# Substitutions in a minibinder against Bacteroidales DNA-binding protein HU-beta

Target, HU-beta: MNKTELTKQIAETLNIPHTESIRYFNALQEVLTSELEREGTIILQGFGTFTPWRQNERPGRNPQNGTPCVIRRRLSVKFKPGKYLLEAMNAKGQ

Starting minibinder: GDEDFEVELSPEEFEMMLMMLMIAEVALEQAERARRARRAGRSGSSAASRAIRIVSGAIELMEQMAERAQKRNPKLAKIFKGMIKMVKRAQ

Predicted starting complex, target first:
């Protein structure tokens, strides 16, 4: 499922215009990506935490420029489930 | 300490996670609305019925997402299945 298909189904589920669903998704993606690029941590209470991860083990460089990959730096993201989500994943009834 | 579970997300997998979060948030909100209707004795109302259908549709979509993730990233699929359980428990 791609973004267009997802936002259409979310719009149908919420009974809102598809254009509104697209706007919400784009805004969410932009805000979260910008925070991670600032090396901020995103805490979504009840779900978990997104932590930016520096790609320091990739000594790559431009194909022919020989320049370090700092400009093409790949920002990796780790996700760690929060307590509530982790309990659901482990299926223990408490 | 930290839980023994975390996952690294590629850019594509990060986008999938955002999609799952949007679906789960919608589903949890609608499940809460259905629960409030039941506690108020209005479980048969048109609003309560609509909330239940939205939750069911969201769960189906989340299951499709978990199945897609299973092929490429079983850890991510496990997280997605956990989110599905959270939604089901909220009903």
């Amino acid at each position: 499922m791609n973004k267009t298909e997802l936002t259409k189904q979310i719009a149908e589920t919420l009974n809102i215009p598809h254009t509104e669903s697209i706007r919400y998704f784009n805004a969410l993606q932009e805000v979260l990506t910008s925070e991670l690029e600032r090396e901020g941590t995103i805490i979504l209470q009840g779900f978990g935490t997104f932590t930016p991860w520096r790609q320091n083990e990739r000594p790559g460089r431009n194909p022919q420029n020989g320049t370090p990959c700092v400009i093409r730096r790949r920002l990796s993201v780790k996700f760690k489930p929060g307590k509530y989500l982790l309990e659901a994943m482990n299926a223990k009834g408490q | 300490g930290d839980e023994d579970f975390e996952v690294e997300l590629s850019p594509e997998e990060f986008e999938m996670m955002l999609m799952m979060l949007m679906i789960a948030e919608v589903a949890l909100e609608q499940a809460e609305r259905a629960r409030r209707a039941r506690r108020a004795g209005r479980s048969g109302s048109s609003a309560a019925s609509r909330a239940i259908r939205i939750v069911s549709g969201a769960i189906e979509l989340m299951e499709q997402m978990a199945e897609r993730a299973q092929k490429r990233n079983p850890k991510l699929a496990k997280i997605f299945k956990g989110m599905i359980k959270m939604v089901k428990r909220a009903q």

All structures and effects on binding below were computed from a model's assessment of the interface, and none was measured.

## Step 1: Met19Leu, Val55Thr and Ile79Thr

This variant was predicted to bind more tightly than the starting design and became the template. In the binder's first helix, Leu19 kept methionine's contacts with target Leu6 and Phe25 but left Lys3. In the third helix, the smaller Thr79 held target Phe79 while giving up Pro81 and Met89. Position 55, in the second helix, made no steady contact either way. These mostly reduced contacts did not explain the gain.

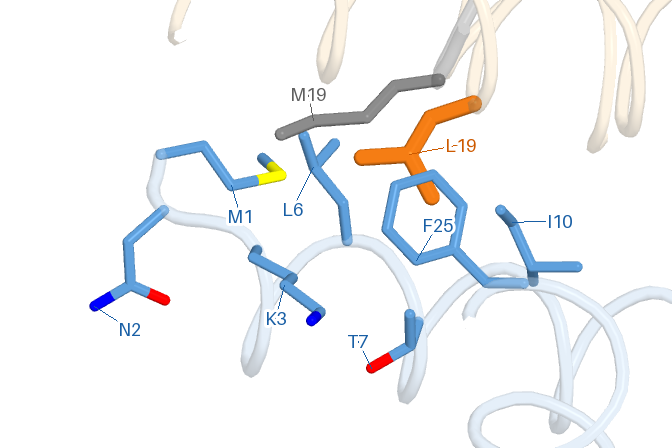
Met19Leu near target Lys3, Leu6 and Phe25, with the old side chain gray, the new one orange and target residues blue. These views use one predicted model apiece and draw its polar contacts as dashes; the text counts only contacts that most of the models share.

## Step 2: Pro11Ala, Leu19Tyr, Ile54Thr and Gly82Arg

The result was a large predicted loss, and the template stayed. Binder Pro11 had rested on target Arg74 and Leu19 on Leu6 and Phe25, while Ile54 and Gly82 only grazed the target. Tyrosine may have brought a hydroxyl into a nonpolar patch, but the complex could not be modelled reliably enough to check.

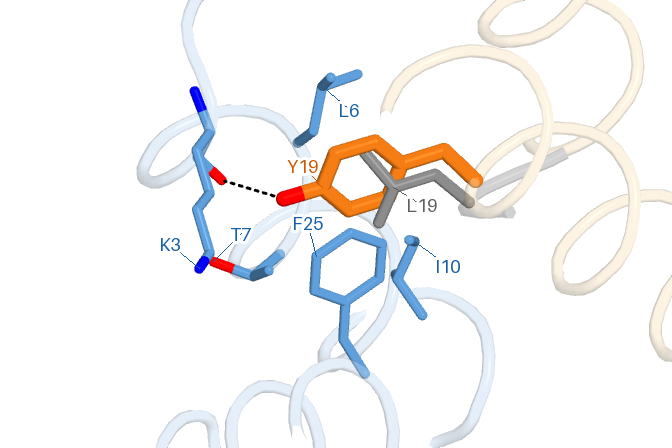
Leu19Tyr with target Leu6, Ile10 and Phe25.

## Step 3: Glu6Asp, Val7Glu and Leu21Phe

These substitutions ranked far lower than the template and were dropped. In the binder's first helix, Leu21 had fitted among target Leu44, Phe47 and Phe50. Phenylalanine lost Phe50, suggesting that a rigid ring suited this hydrophobic cluster poorly. The shorter Asp6, in the binder's opening loop, no longer packed against target Lys80. Glu7 kept the strand's backbone hydrogen bond to target Phe79.

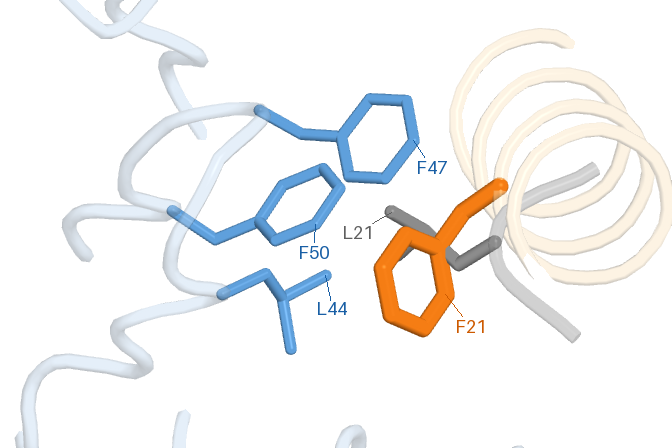
Leu21Phe beside target Leu44, Phe47 and Phe50.

## Step 4: Glu6Met, Leu19Ile and Arg50Leu

Predicted binding was much weaker, so none was kept. Binder Met6 gave up a negative charge and shifted from target Lys80 to Lys78, while Leu50 found no steady partner. Ile19 touched target Leu6 and Phe25 just as leucine had. The lost charge beside two lysines, or isoleucine's lower preference for helices, may have contributed.

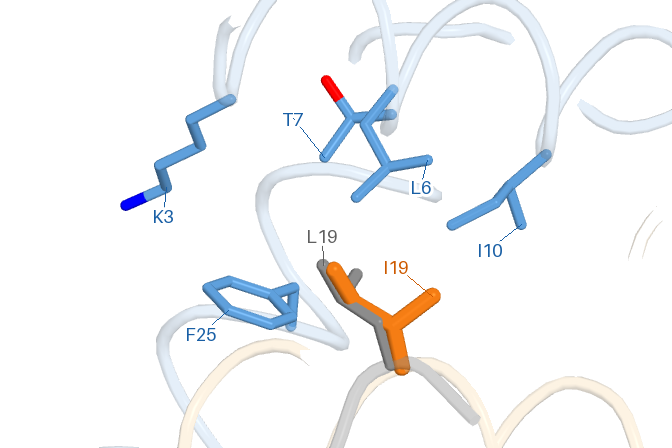
Leu19Ile near target Leu6, Ile10 and Phe25.

## Step 5: Phe5Ile, Phe14Ile and Arg68Lys

The variant scored far below the template and was set aside. In the binder's first helix, Phe14 had spanned target Leu36, Phe50 and Val77, but isoleucine reached only Val77. In the loop, Ile5 traded target Pro81 and Met89 for Lys80 and Leu86. Binder Lys68 gained a hydrogen bond to the target's Met1 backbone, which probably could not offset losing two broad aromatic surfaces.

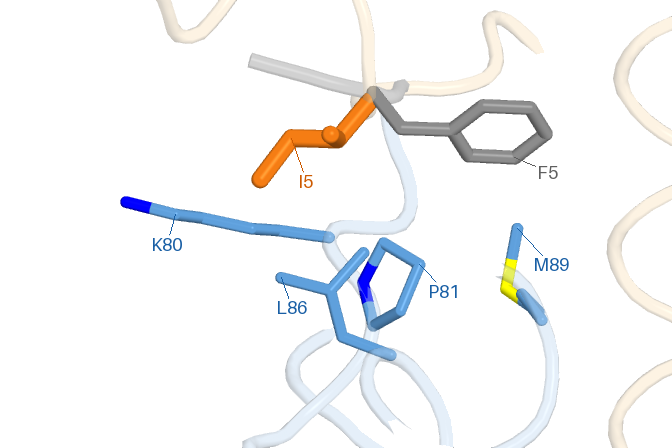
Phe5Ile with target Lys80, Pro81, Leu86 and Met89.

## Step 6: Ile54Gln, Arg68Tyr and Met86Asn

This combination was predicted to bind worse and was not retained. Met86, in the binder's third helix, had packed against target Tyr84 and Leu85, which the short, polar asparagine only brushed. Binder Tyr68 loosened the contact with target Met1, and position 54 remained peripheral. Reduced packing at 86 and 68 was a plausible cause.

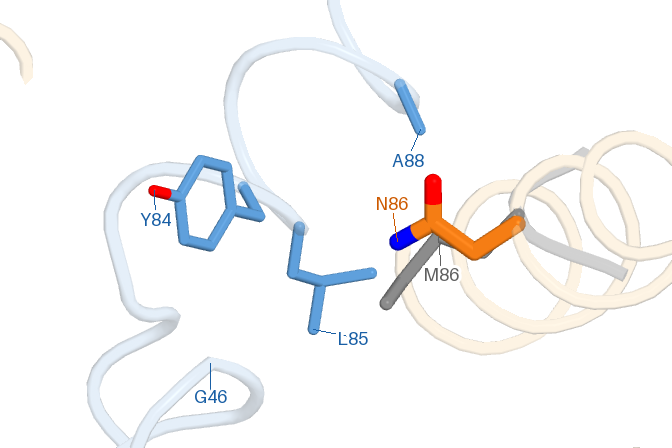
Met86Asn near target Tyr84, Leu85 and Ala88.

## Step 7: Leu9Val, Phe14Val, Met22His and Met83Val

A large predicted loss left the template unchanged. Met22, in the binder's first helix, had touched target Ile10, Tyr24, Phe25 and Leu28, whereas the more polar histidine kept only Tyr24. Binder Val14 exchanged target Leu36 for Leu32, and Val9 and Val83 kept their partners. Position 22 changed most visibly, although shrinking three other hydrophobic side chains could also have mattered.

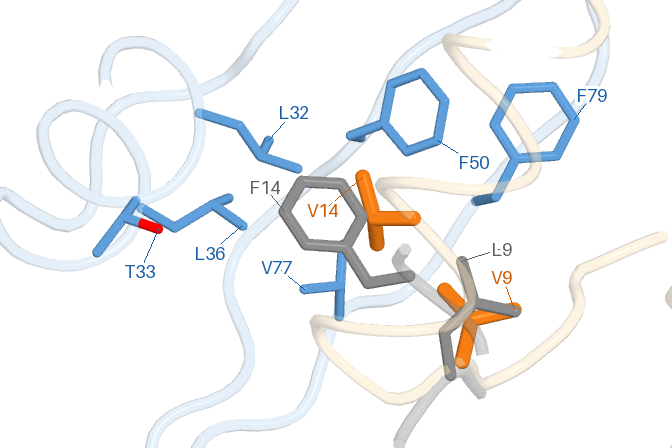
Phe14Val and Leu9Val with target Leu32, Leu36, Phe50 and Val77.

## Step 8: Met16Phe, Gly57Lys and Gln64Arg

With these three, the design was predicted to bind better and became the template. Phe16, in the binder's first helix, reached target Leu6, where methionine had made no steady contact. In the second helix, the longer Arg64 hydrogen-bonded to target Gln9, which glutamine had only skimmed. Lys57 stayed at the edge of target Thr13. The new packing and hydrogen bond may both have helped, but neither was tested alone.

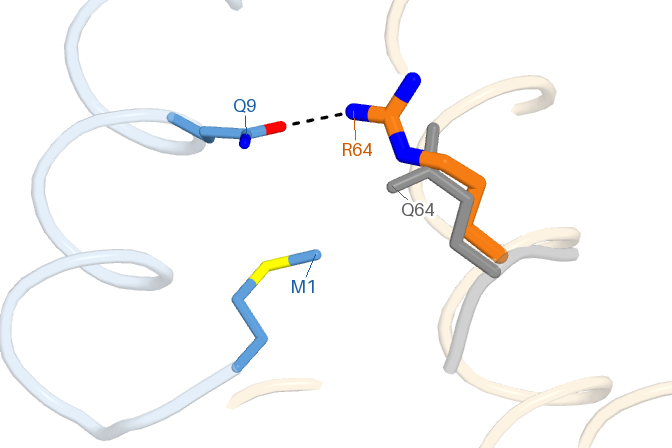
Gln64Arg with target Met1 and Gln9.

## Step 9: Glu3Tyr, Leu21Ala and Met86Leu

This set ranked far lower and was discarded. Binder Ala21 scarcely reached target Leu44 and Phe47 and lost Phe50, probably leaving the cluster underfilled. Tyr3 lost the loop's hydrogen bond to target Lys80. Binder Leu86 extended its packing from target Leu85 to Phe47, Tyr84 and Ala88, but any benefit was hidden by the overall loss.

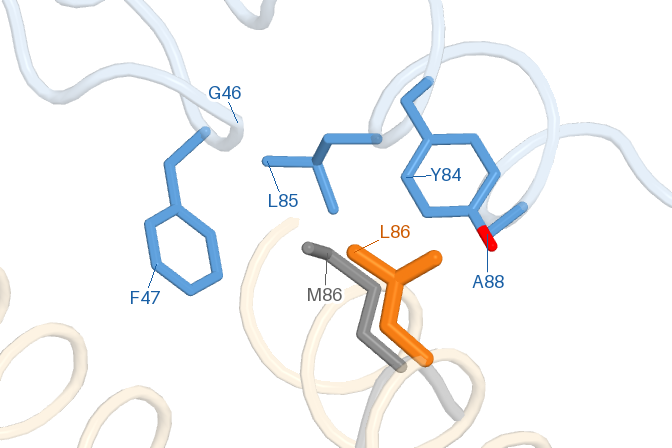
Met86Leu among target Phe47, Tyr84, Leu85 and Ala88.

## Step 10: Pro11Phe, Leu18Gln, Leu19Val and Arg68Met

The design was predicted to bind much more weakly, and the template stood. No dependable binding arrangement emerged. Binder Leu18 and Leu19 had both packed on target Phe25, so making one polar and the other smaller may have undermined that patch. Binder Pro11 and Arg68 had also been in contact, the first with target Arg74 and Leu75, the second with Met1.

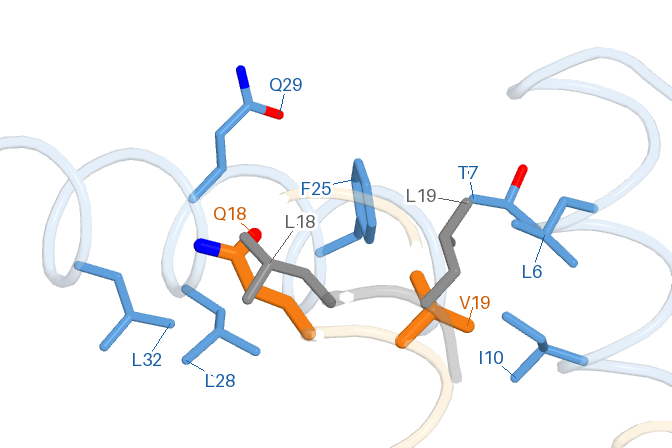
Leu19Val and Leu18Gln near target Leu6, Phe25 and Gln29.

## Step 11: Val26Gly, Arg50Gln, Arg68Glu and Lys78Arg

Together these gave a predicted gain and formed the new template. Binder Gly26 largely released target Leu14, but Ile23 and Ile54 picked it up, suggesting that the helices had settled differently. Glu68 replaced packing on target Met1 with a hydrogen bond to its backbone. In the third helix, Arg78 kept lysine's packing on target Met89 and hydrogen bond to Asn90, while binder Gln50 only brushed target Asn15. No single substitution could be credited.

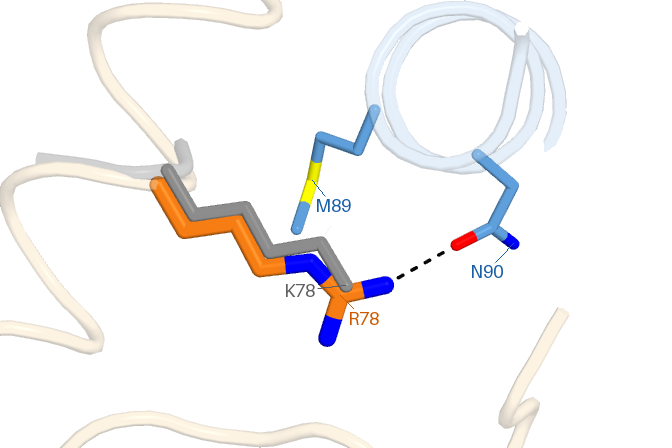
Lys78Arg beside target Met89 and Asn90.

## Step 12: Leu9Val, Glu15Pro and Glu25Asp

The variant scored far below the template and went no further. Binder Val9 kept its backbone hydrogen bond to target Val77 but no longer reached Phe50, and Asp25 gained packing on target Phe47. Pro15 traded target Lys3 for Gln29. Proline lacks a backbone NH and may have distorted the first helix, consistent with binder Leu18 and Met22 both leaving target Phe25.

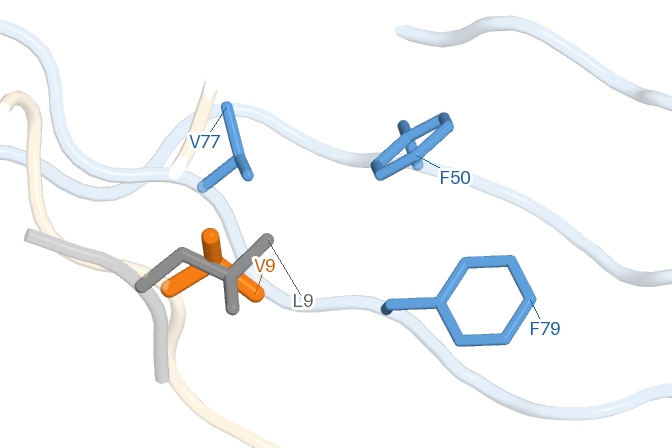
Leu9Val with target Phe50, Val77 and Phe79.

## Step 13: Phe5Ala, Leu28Gln, Glu29Pro and Lys85Asn

Predicted binding was weaker, and the template was kept. Binder Ala5 held target Pro81 but lost Met89, and Gln28 lost leucine's contact with target Phe47. Asn85 hydrogen-bonded to the backbone of target Ala88 instead of Ala91. Less hydrophobic coverage probably contributed, and Pro29, though not in steady contact, may have strained the binder's first helix.

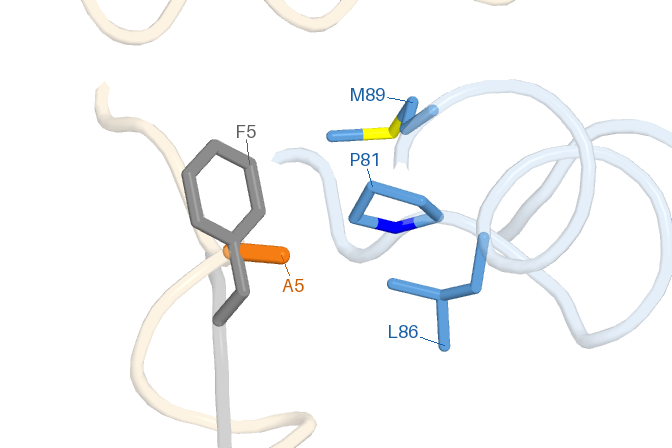
Phe5Ala near target Pro81, Leu86 and Met89.

## Step 14: Phe16Leu, Met22Leu and Thr79Lys

These were predicted to bind far worse and were dropped. The binder could not be placed with confidence, so the cause remained uncertain. Lys79 introduced a charge where threonine had met target Phe79. Branched Leu22 may have fitted target Ile10, Tyr24 and Phe25 less well than flexible methionine, and Leu16 removed the ring that had reached target Leu6.

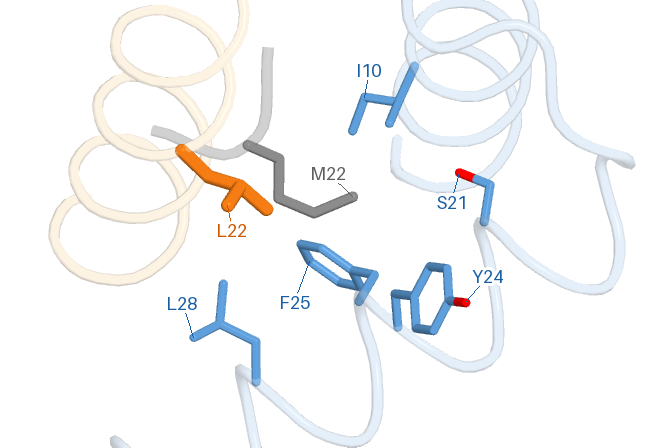
Met22Leu with target Ile10, Tyr24 and Phe25.

## Step 15: Met17Tyr, Ala24Ser and Met86Ala

The outcome was a large predicted loss, with no change of template. Binder Ser24 lost alanine's contact with target Phe47, and Ala86 lost both Phe47 and Leu85. Tyr17 kept methionine's partners, target Phe50 and Phe79, but binder Leu21 lost Phe50, possibly through crowding. The target's aromatic cluster appeared less well covered.

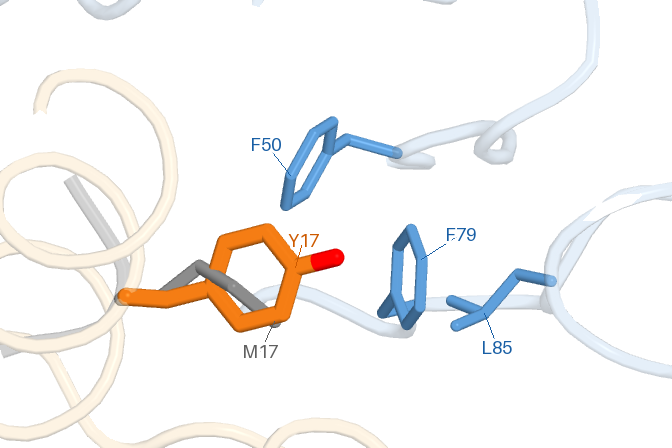
Met17Tyr beside target Phe50 and Phe79.

## Step 16: Leu21Ile, Glu68Arg and Arg78Lys

This variant ranked lower and was not carried forward. Binder Ile21 kept target Leu44, Phe47 and Phe50, and the restored Arg68 still hydrogen-bonded to the target's Met1 backbone. Lys78 lost the bond to target Asn90, although lysine had made it in an earlier template. These modest changes did not clearly explain the loss.

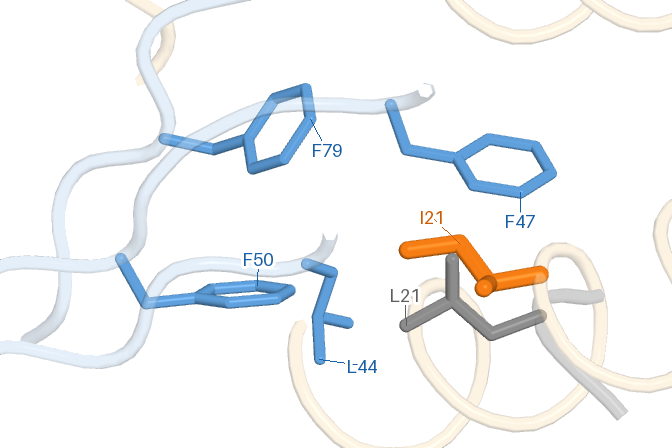
Leu21Ile among target Leu44, Phe47 and Phe50.

## Step 17: Leu19Pro, Gln50Tyr and Arg89Lys

The design was predicted to bind much more weakly and was set aside. Binder Pro19 kept target Leu6 and Phe25 but lost Ile10. Nearby Glu15 and Leu18 both came off target Phe25, suggesting that proline had disturbed the binder's first helix. Lys89 lost arginine's contact with target Ala88, and Tyr50 remained peripheral.

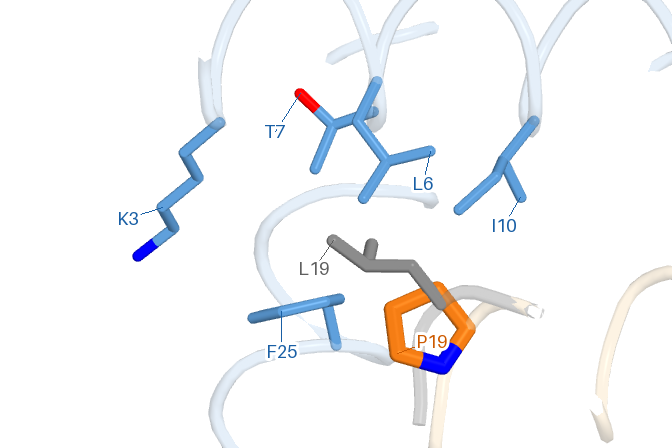
Leu19Pro near target Leu6, Ile10 and Phe25.

## Step 18: Glu3Asn, Met17Leu and Leu21Ser

This set scored far below the template, which stayed in place. No reliable complex was obtained. Binder Met17 and Leu21 had jointly covered target Leu44, Phe47, Phe50 and Phe79, and a small, polar serine probably suited that surface poorly. Binder Glu3, which had hydrogen-bonded to target Lys80, was also replaced.

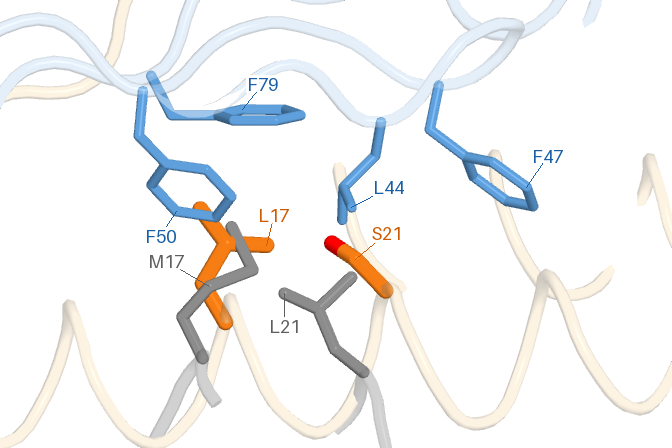
Leu21Ser and Met17Leu with target Leu44, Phe47, Phe50 and Phe79.

## Step 19: Leu19Phe, Arg78His and Lys85Glu

Predicted binding was essentially unchanged, so the template was retained. Binder Phe19 added target Lys3 and Thr7 to Leu6, Ile10 and Phe25, indicating room for a ring. His78 lost the hydrogen bond to target Asn90, and Glu85 lost the one to the Ala91 backbone. Wider packing and lost polar contacts may have cancelled out.

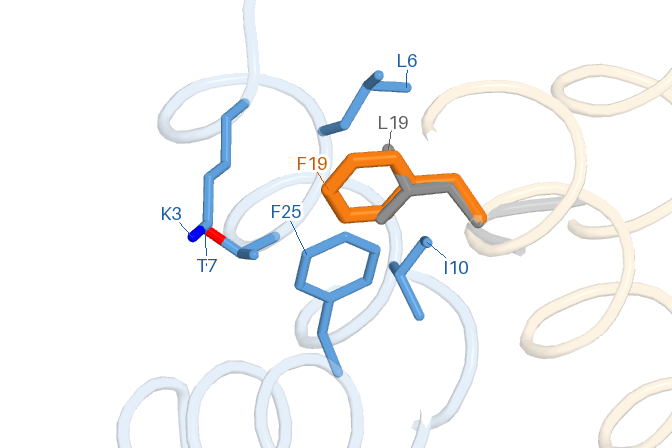
Leu19Phe with target Lys3, Leu6, Thr7, Ile10 and Phe25.

## The final design

The best design came from step 11 and carried the substitutions of steps 1, 8 and 11. It was predicted to bind much more tightly than the start, with a confidently modelled interface.

Final minibinder: GDEDFEVELSPEEFEFMLLMLMIAEGALEQAERARRARRAGRSGSSAASQAIRITSKAIELMERMAEEAQKRNPKLARTFKGMIKMVKRAQ

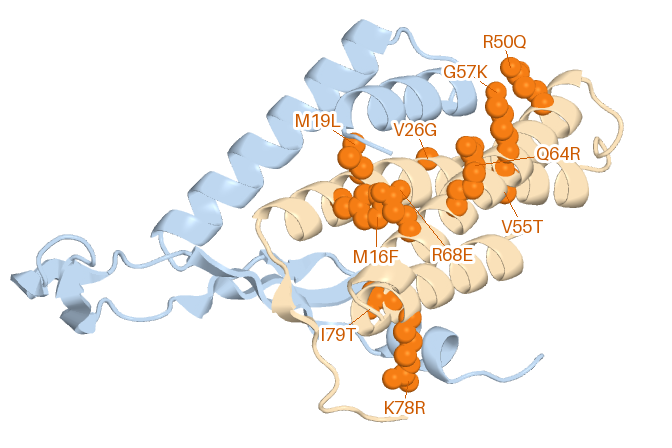
The final complex, with the target pale blue, the binder pale orange and side chains that differ from the start as orange spheres.

## What the predictions favored against HU-beta

Substitutions were always grouped, so preferences at single positions remained inferences.

The predictions favored broad hydrophobic coverage from the binder's first helix. Phe14, Met17, Leu21, Ala24 and Leu28 covered the target patch formed by Leu36, Leu44, Phe47, Phe50, Val77 and Phe79. Every variant that replaced Phe14 or Leu21 ranked lower. Binder Phe16, Leu18, Leu19, Met22 and Ile23 covered a second patch, around target Leu6, Ile10 and Phe25. Flexible methionine seemed to suit position 22, while 19 accepted leucine or, apparently, phenylalanine.

Binder Val7 and Leu9 formed backbone hydrogen bonds with target Phe79 and Val77, flanked by Phe5 on Pro81 and Met89 and an acidic Glu6 beside Lys78 and Lys80. In the third helix, the favored design kept Met83 and Met86 against target Phe47 and Leu85. Its polar contacts lay around the rim, where binder Arg64, Glu68, Arg78 and Lys85 hydrogen-bonded to target Gln9, Met1, Asn90 and Ala91, respectively.

The predictions disfavored designs with proline within the first helix at 15, 19 or 29, smaller side chains at 5 or 14, or small or polar ones at 21 or 86. Retaining the same partners did not guarantee the same predicted affinity, as the variants with isoleucine at 19 and 21 showed.